Interviewer: The target is a HAD family phosphatase from Clostridia: MAIKLIALDIDGTVADGENNVSLENERAIKKAMERGVQIALVTGRHRDGLKKVMDVLGLDFKTPLVLNNGALIYWQGELIWEDLITPKEADGVIKFSGKMPDVAIVIFRAEDIEMYCGPLVNKEWLLDRLSAFEVNPKKVAKSPDELTRENVAKIMLVVESGERALEIYSIWPKELSSLKRTRSYPYLCEINSGTCDKGRGIKILCEKIGVLPEEVLAVGDGESDVPMLSFAKNAVFVRHFDWLPKLPPHVEVTPKEYRHTGAAWAIEKYIDLFE

The starting design is a 64-residue minibinder: MDFEEFLKERFSEEDAERLIEFMQDSDEGYFIFEHAAYELSNAKSDKDLKEVYNMVKVVKKYFL

The two are predicted to dock like this:
Amino acid sequence: MAIKLIALDIDGTVADGENNVSLENERAIKKAMERGVQIALVTGRHRDGLKKVMDVLGLDFKTPLVLNNGALIYWQGELIWEDLITPKEADGVIKFSGKMPDVAIVIFRAEDIEMYCGPLVNKEWLLDRLSAFEVNPKKVAKSPDELTRENVAKIMLVVESGERALEIYSIWPKELSSLKRTRSYPYLCEINSGTCDKGRGIKILCEKIGVLPEEVLAVGDGESDVPMLSFAKNAVFVRHFDWLPKLPPHVEVTPKEYRHTGAAWAIEKYIDLFE
Amino acid sequence: MDFEEFLKERFSEEDAERLIEFMQDSDEGYFIFEHAAYELSNAKSDKDLKEVYNMVKVVKKYFL
């Protein structure tokens, strides 16, 4: 069956660690769009964090979006699905992490971004990292208790080192074990609803727009992408290092030298299915 | 340097084997080690390697 939709992870797939899109990725994605194939972005990012990538690719706000690891789904510019952390769950995460003086807590909602910064947080470093993600909190809480617990799509804990993030995971409260935990970067602990993942997100989007799994090419580079790669009949894992997660047998793997042009590699691999 | 070679160089034979087994066989292995492996693939200096080593020490201490 012809491919009608390309589902793209962003970080490590379309864009590098500096939020740059390679010329090869840009050209290949635009070529697919010229052939009438739809692009969906399926990412851990918040909508605010898409501007540079979307501008480079010539995409606008009507682009199908699966955001915050599947927590928020947009089609034709409208929010069509939410999978939120409950207020009780958000309260639990905030109370747990708010006791740690070296943690910044970032709350992502469809409408806004709210932040609390622990007293030992290196604020210059934090602001540099938030700027790199295009994260601009509109609300800054003075204490963990001031953080709003409602309508939470994702909580992001920011620490200064990868080992500190791993320590937080190692002491994760059992009462919060139903929440989904992911990591886009070593110094992040990202938390979503326990039912939230990119595979469920792309499935809901495809059901809404009338696209079958057989008509999807999915491209991703991390464990959080595996559910999306499993859903799509045509799937590519962008390889960055020698070790791979457990992948379904149908998933093609890029050679490691294509780690910066992995979306382009995937599109060229499946180009004959675009018509 | 691949991640298994890194483990064998920086940890005792027994510890490296346990870390590799956790990495390959546990449900959490890829999630826990993904970023240490990614950082190793980008390492350019002894400082970078030390940061990777420190992450793996946390895994050994808390997850094994």
């Amino acid at each position: 069956m012809a491919i009608k939709l390309i589902a793209l992870d962003i970080d490590g797939t379309v864009a590098d660690g500096e939020n740059n899109v390679s010329l090869e990725n840009e050209r290949a994605i635009k070529k697919a769009m010229e052939r009438g194939v739809q692009i969906a972005l399926v990412t851990g990012r918040h909508r605010d964090g898409l501007k540079k990538v979307m501008d480079v690719l010539g995409l606008d706000f009507k682009t199908p979006l699966v955001l915050n690891n599947g927590a928020l789904i947009y089609w034709q510019g409208e929010l069509i699905w939410e999978d939120l952390i409950t207020p009780k769950e958000a309260d639990g995460v905030i109370k747990f992490s708010g006791k740690m003086p070296d943690v910044a807590i970032v709350i992502f909602r469809a409408e806004d971004i709210e932040m609390y910064c622990g007293p030992l947080v290196n604020k210059e470093w934090l602001l540099d990292r938030l700027s790199a993600f295009e994260v601009n909190p509109k609300k800054v809480a003075k204490s963990p208790d001031e953080l709003t617990r409602e309508n939470v799509a994702k909580i992001m804990l920011v620490v200064e080192s990868g080992e500190r993030a791993l320590e937080i995971y190692s002491i994760w409260p059992k009462e919060l074990s139903s929440l989904k935990r992911t990591r886009s970067y070593p110094y992040l602990c990202e938390i979503n609803s326990g039912t939230c993942d990119k595979g469920r997100g792309i499935k809901i989007l495809c059901e809404k727009i009338g696209v079958l799994p057989e008509e999807v090419l999915a491209v991703g580079d991390g464990e959080s992408d595996v559910p999306m790669l499993s859903f799509a009949k045509n799937a590519v894992f962008v390889r960055h290092f020698d070790w791979l997660p457990k992948l379904p047998p149908h998933v093609e793997v890029t050679p490691k030298e294509y780690r910066h042009t992995g979306a382009a590699w995937a599109i060229e691999k499946y180009i004959d299915l675009f018509e | 340097m691949d991640f298994e070679e890194f483990l064998k160089e920086r940890f005792s034979e027994e510890d490296a084997e346990r870390l590799i087994e956790f990495m390959q066989d546990s449900d959490e292995g890829y999630f826990i080690f993904e970023h240490a492996a990614y950082e190793l693939s980008n390492a350019k200096s002894d400082k970078d390697l030390k940061e990777v080593y420190n992450m793996v020490k946390v895994v050994k201490k808390y997850f094994l």

How does it sit?

Designer: Every structure and binding outcome here is a computed prediction, and none comes from an assay. The binder's third helix lies against the target's R183 to P186 loop, E223, and the stretch from H240 to P245. Its fourth helix meets the target helix running from G162 to S170. Residues numbered above 64 always belong to the target.

Interviewer: Take F to Q at position 31, in the third helix. F31 contacts target Y169 and R181 to R183, and its backbone hydrogen-bonds to E223. Is recognition predicted to improve?

Designer: Yes, and this variant becomes the baseline. Q31 hydrogen-bonds to R183 and rests against E223, while binder F3, I20 and Q24 gain contact with W243. An amide probably suits these charged neighbours better than a phenyl ring.

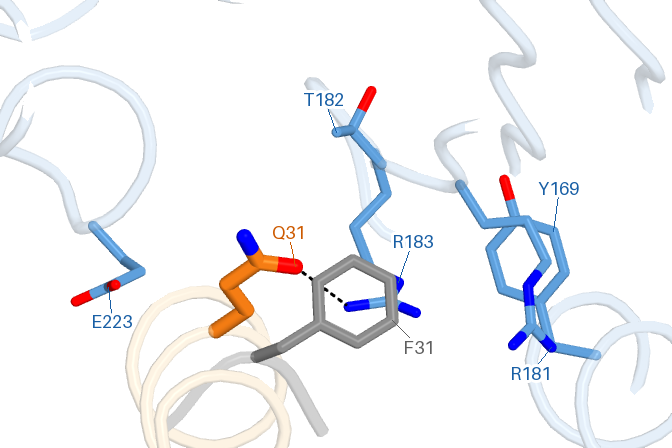
F to Q at position 31 beside target Y169, R181 to R183 and E223, with the old side chain gray, the new orange and the target blue. These views use one predicted model apiece and draw its polar contacts as dashes; the text counts only contacts that most of the models share.

Interviewer: In the fourth helix, V58 touches target E163, L166 and E167. What is the predicted effect of V to I at position 58?

Designer: Negative. I58 keeps the same partners, but binder Q31 loses its hydrogen bond to R183 and M55 leaves P186. The extra bulk may shift how the binder sits.

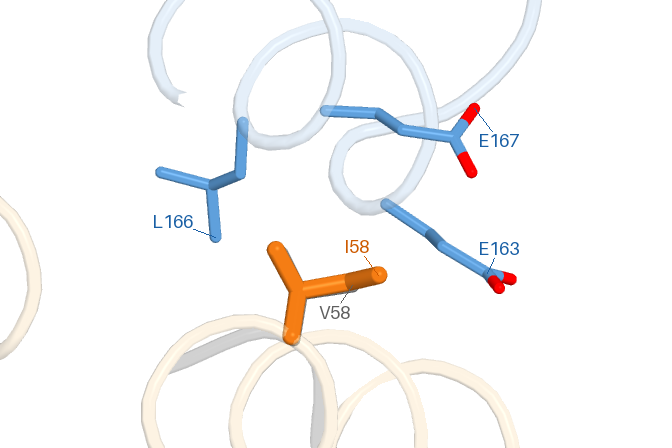
V to I at position 58, with target E163, L166 and E167.

Interviewer: E28, in the third helix, only grazes target R183. Would E to V at position 28 be expected to raise or lower binding?

Designer: Lower it, most likely. V28 finds no lasting partner, and the Q31 bond to R183 goes. A negative charge near that arginine may help even with little direct contact.

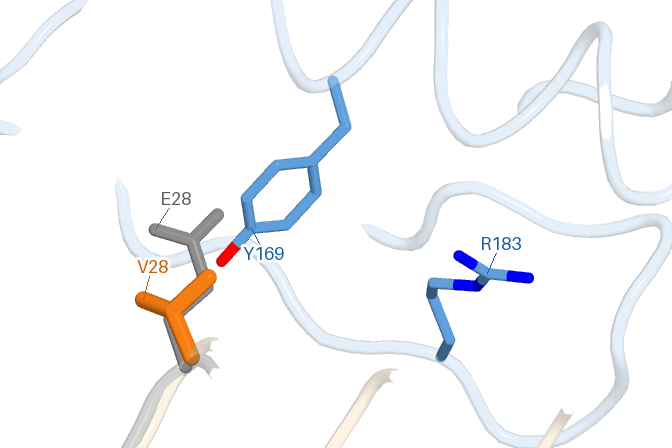
E to V at position 28, with target Y169 and R183.

Interviewer: Q24, in the second helix, lies against target W243. Is Q to E at position 24 likely to be harmful?

Designer: Yes, the prediction is weaker binding. E24 hardly reaches W243, and binder I20 loses it, although Q31 gains hydrogen bonds to Y169 and the R181 backbone. A neutral amide presumably sits beside the tryptophan ring more comfortably than a carboxylate.

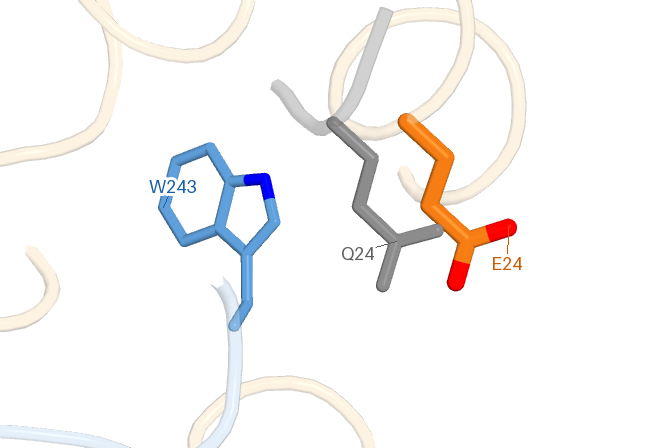
Q to E at position 24, with target W243.

Interviewer: E4, in the first helix, just brushes target W243. Is predicted binding impaired by E to K at position 4?

Designer: Yes, it's impaired. K4 makes no stable contact, and binder I20 and Q24 both leave W243. The charge reversal may disturb the helices around that ring, though the contacts don't show how.

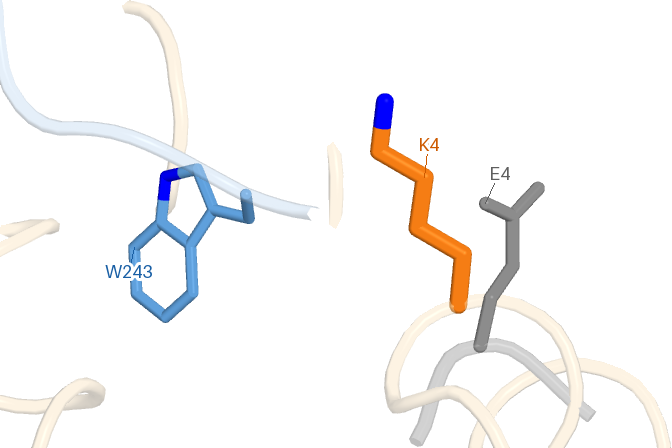
E to K at position 4, with target W243.

Interviewer: Y30, in the third helix, hydrogen-bonds to the target's W243 backbone and nestles against W243, L244 and P245. Does Y to S at position 30 improve modelled recognition?

Designer: No, it worsens greatly, and the binder can no longer be placed with confidence. Serine is probably too short to cover that hydrophobic patch or reach the backbone.

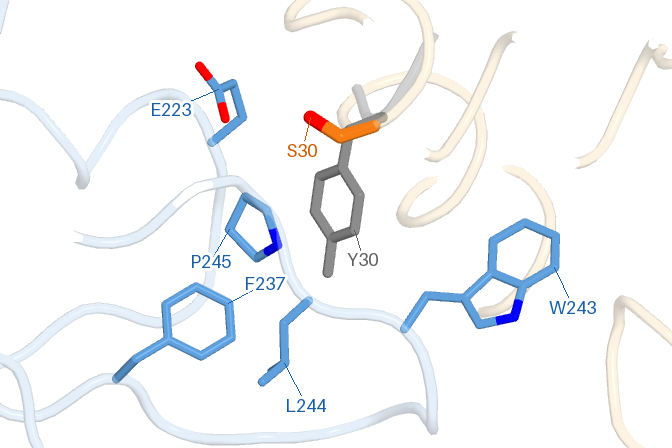
Y to S at position 30, laid onto the baseline pose, with target E223, F237 and W243 to P245.

Interviewer: Back to E28 and its faint contact with target R183. What is the predicted effect of E to M at position 28?

Designer: Negative. M28 reaches Y169, but Q31 loses its bond to R183, as it does with valine. Both replacements remove the charge, which suggests it is worth more here than a hydrophobic contact.

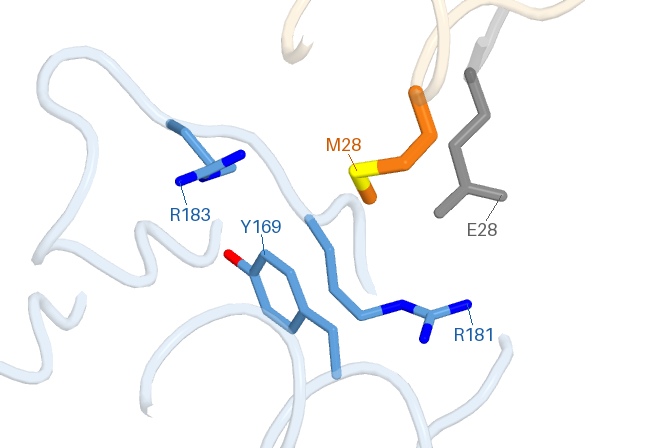
E to M at position 28, with target Y169, R181 and R183.

Interviewer: E34, in the third helix, sits against target G222 and hydrogen-bonds to the E223 backbone. Should E to D at position 34 raise or lower predicted binding?

Designer: Lower it sharply, with no reliable pose remaining. Aspartate keeps the charge but is a methylene shorter, so reaching that backbone is probably what matters.

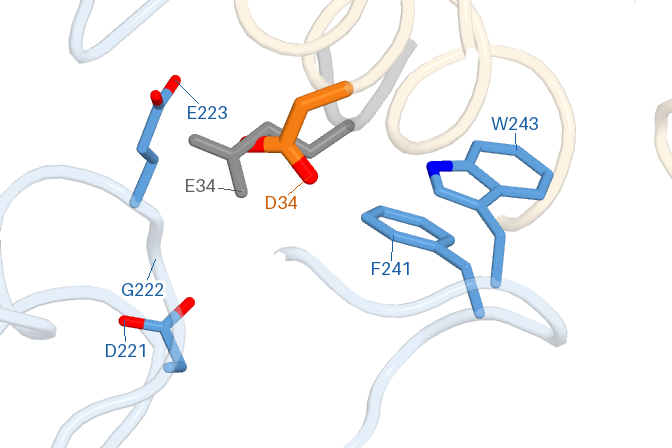
E to D at position 34, with target D221 to E223, F241 and W243.

Interviewer: Y30, again, bonds to the target's W243 backbone and covers W243 to P245. Is Y to V at position 30 likely to be harmful?

Designer: Yes, very harmful in the prediction, and the binder's placement becomes uncertain. With small polar and small hydrophobic residues both faring badly, the site seems to need tyrosine's size, its hydrogen bond, or both.

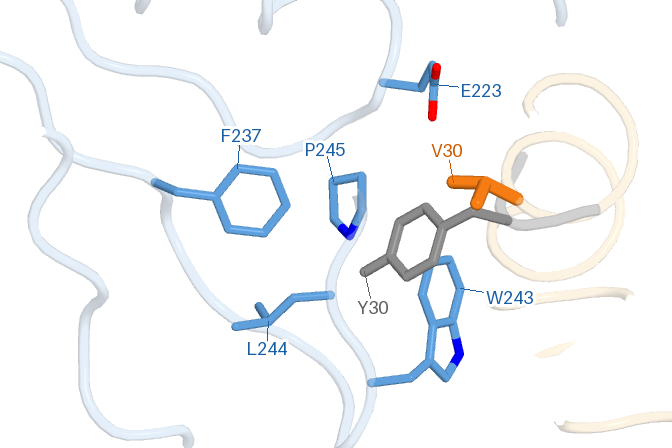
Y to V at position 30, with target E223, F237 and W243 to P245.

Interviewer: L7, in the first helix, has only marginal contact with target W243. Does L to F at position 7 impair computed binding?

Designer: It does. F7 doesn't settle on the target, and binder F3, I20 and Q24 all lose W243. The larger ring may rearrange the helices that cradle the tryptophan.

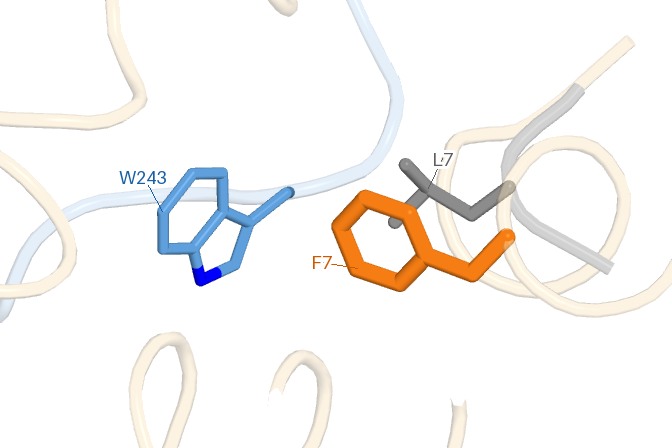
L to F at position 7, with target W243.

Interviewer: Q31 hydrogen-bonds to target R183 and leans on E223. Would Q to H at position 31 give better predicted recognition?

Designer: No, far worse, and no trustworthy pose emerges. Polarity alone seems insufficient, and glutamine's flexible reach may be the key. Why histidine loses the pose when the original phenylalanine holds one is unexplained.

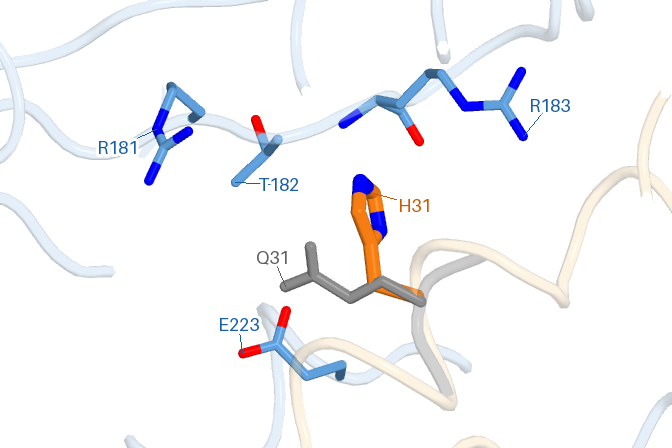
Q to H at position 31, with target R181 to R183 and E223.

Interviewer: F33, in the third helix, meets target F241 and W243. What does F to I at position 33 do to predicted binding?

Designer: The effect is negative. I33 holds neither ring, and Q31 loses its bond to R183. A broad aromatic face probably spans those rings better than a branched aliphatic chain.

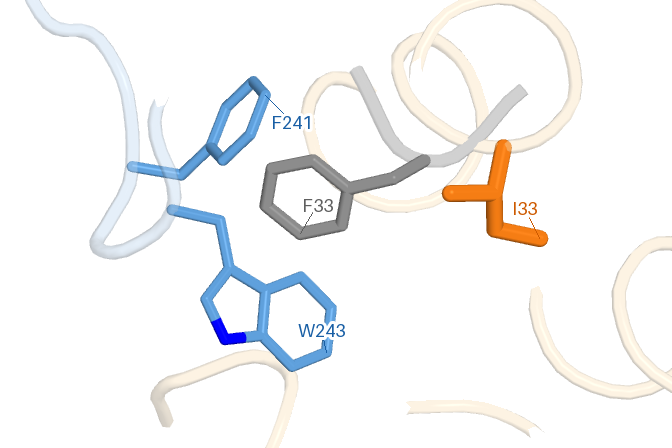
F to I at position 33, with target F241 and W243.

Interviewer: D27, in the third helix, touches target E223, putting like charges close together. Would D to L at position 27 be expected to raise or lower binding?

Designer: Lower it, most likely. L27 still touches E223 and removes the repulsion, yet the Q31 bond to R183 disappears. Aspartate may help position this part of the helix, but the contacts don't settle that.

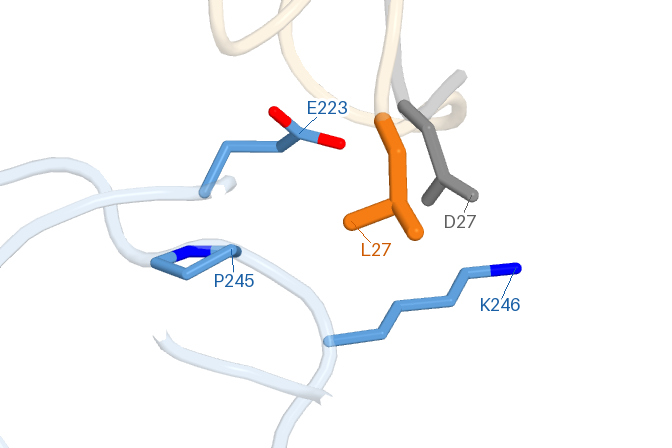
D to L at position 27, with target E223, P245 and K246.

Interviewer: H35, in the third helix, contacts target R183 and S184 and hydrogen-bonds to the R183 backbone. Is H to N at position 35 likely to be harmful?

Designer: No, it is predicted to be beneficial, and it joins Q31 in the baseline. N35 keeps the backbone bond and touches R183 and P186, while binder Y30 gains E223 and Y38 gains Y185. The smaller amide may fit the loop more snugly.

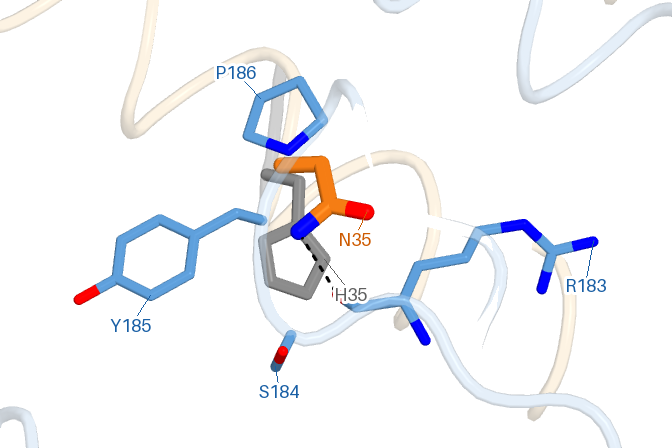
H to N at position 35, with target R183 to P186.

Interviewer: S41, further along that helix, has no lasting contact with the target. Is modelled binding impaired by S to E at position 41?

Designer: Not at all; it's enhanced, and E41 enters the baseline. It lies against F241 and forms a salt bridge with R259, although binder Y38 lets go of Y185. Glutamate appears to supply the length and charge that serine lacks.

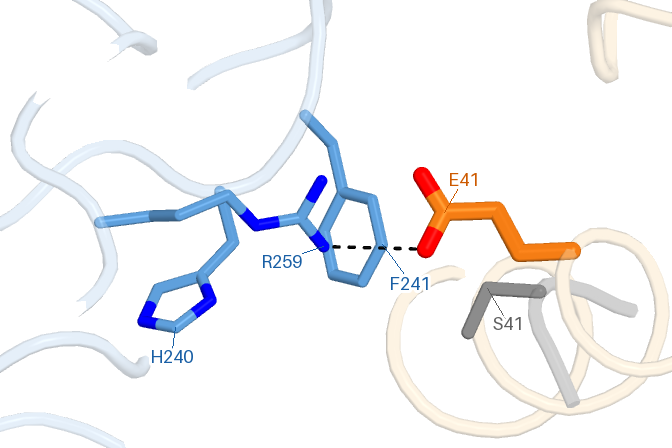
S to E at position 41, with target H240, F241 and R259.

Interviewer: In this baseline, V58 touches target L166 and E167. Does V to I at position 58 improve predicted recognition here?

Designer: No, it worsens. I58 keeps L166 but trades E167 for E163. Isoleucine trails valine in both backgrounds, suggesting that extra bulk is unwelcome against this target helix.

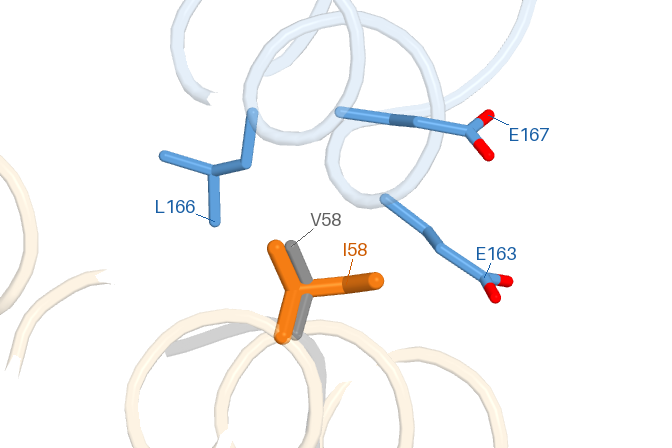
V to I at position 58 in the updated baseline, with target E163, L166 and E167.

Interviewer: Which design comes out best overall?

Designer: The one carrying F to Q at position 31, H to N at position 35 and S to E at position 41. Its predicted binding is far better than the starting design's, and its interface is modelled with confidence.

Its sequence is: MDFEEFLKERFSEEDAERLIEFMQDSDEGYQIFENAAYELENAKSDKDLKEVYNMVKVVKKYFL

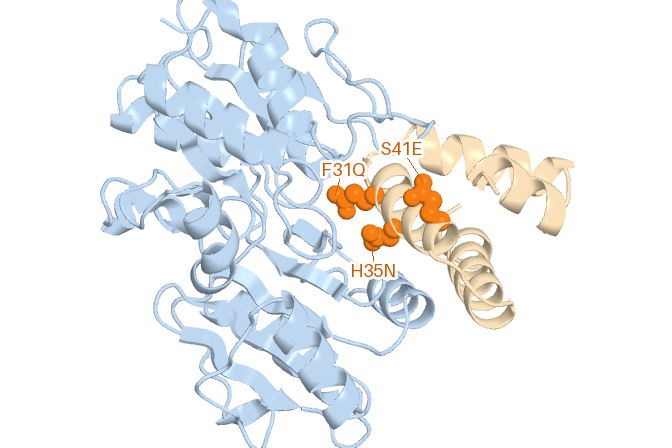
The whole final complex, with the target pale blue, the binder pale orange and the side chains changed from the start as orange spheres.

Interviewer: So what does this target want from a binder?

Designer: The predictions favor a third helix that carries the interface. They favor aromatics beside the target's F241 to P245 stretch, with tyrosine at position 30 and phenylalanine at 33, while binder F3, I20, M23 and Q24 also gather around W243. Along the R183 loop they favor amides, glutamine at 31 and asparagine at 35. Glutamate suits position 34 for reaching the E223 backbone, 41 for pairing with R259, and 28, which forms a salt bridge with R183 in the final model. Valine is preferred over isoleucine at 58, against L166.

Above all, they argue against shortening Y30 or E34, or putting histidine at 31. They also disfavor hydrophobic replacements at 27 and 28, a negative charge at 24, lysine at 4 and phenylalanine at 7. Many of the weaker variants lose the Q31 bond to R183 or contacts around W243, so both look worth protecting.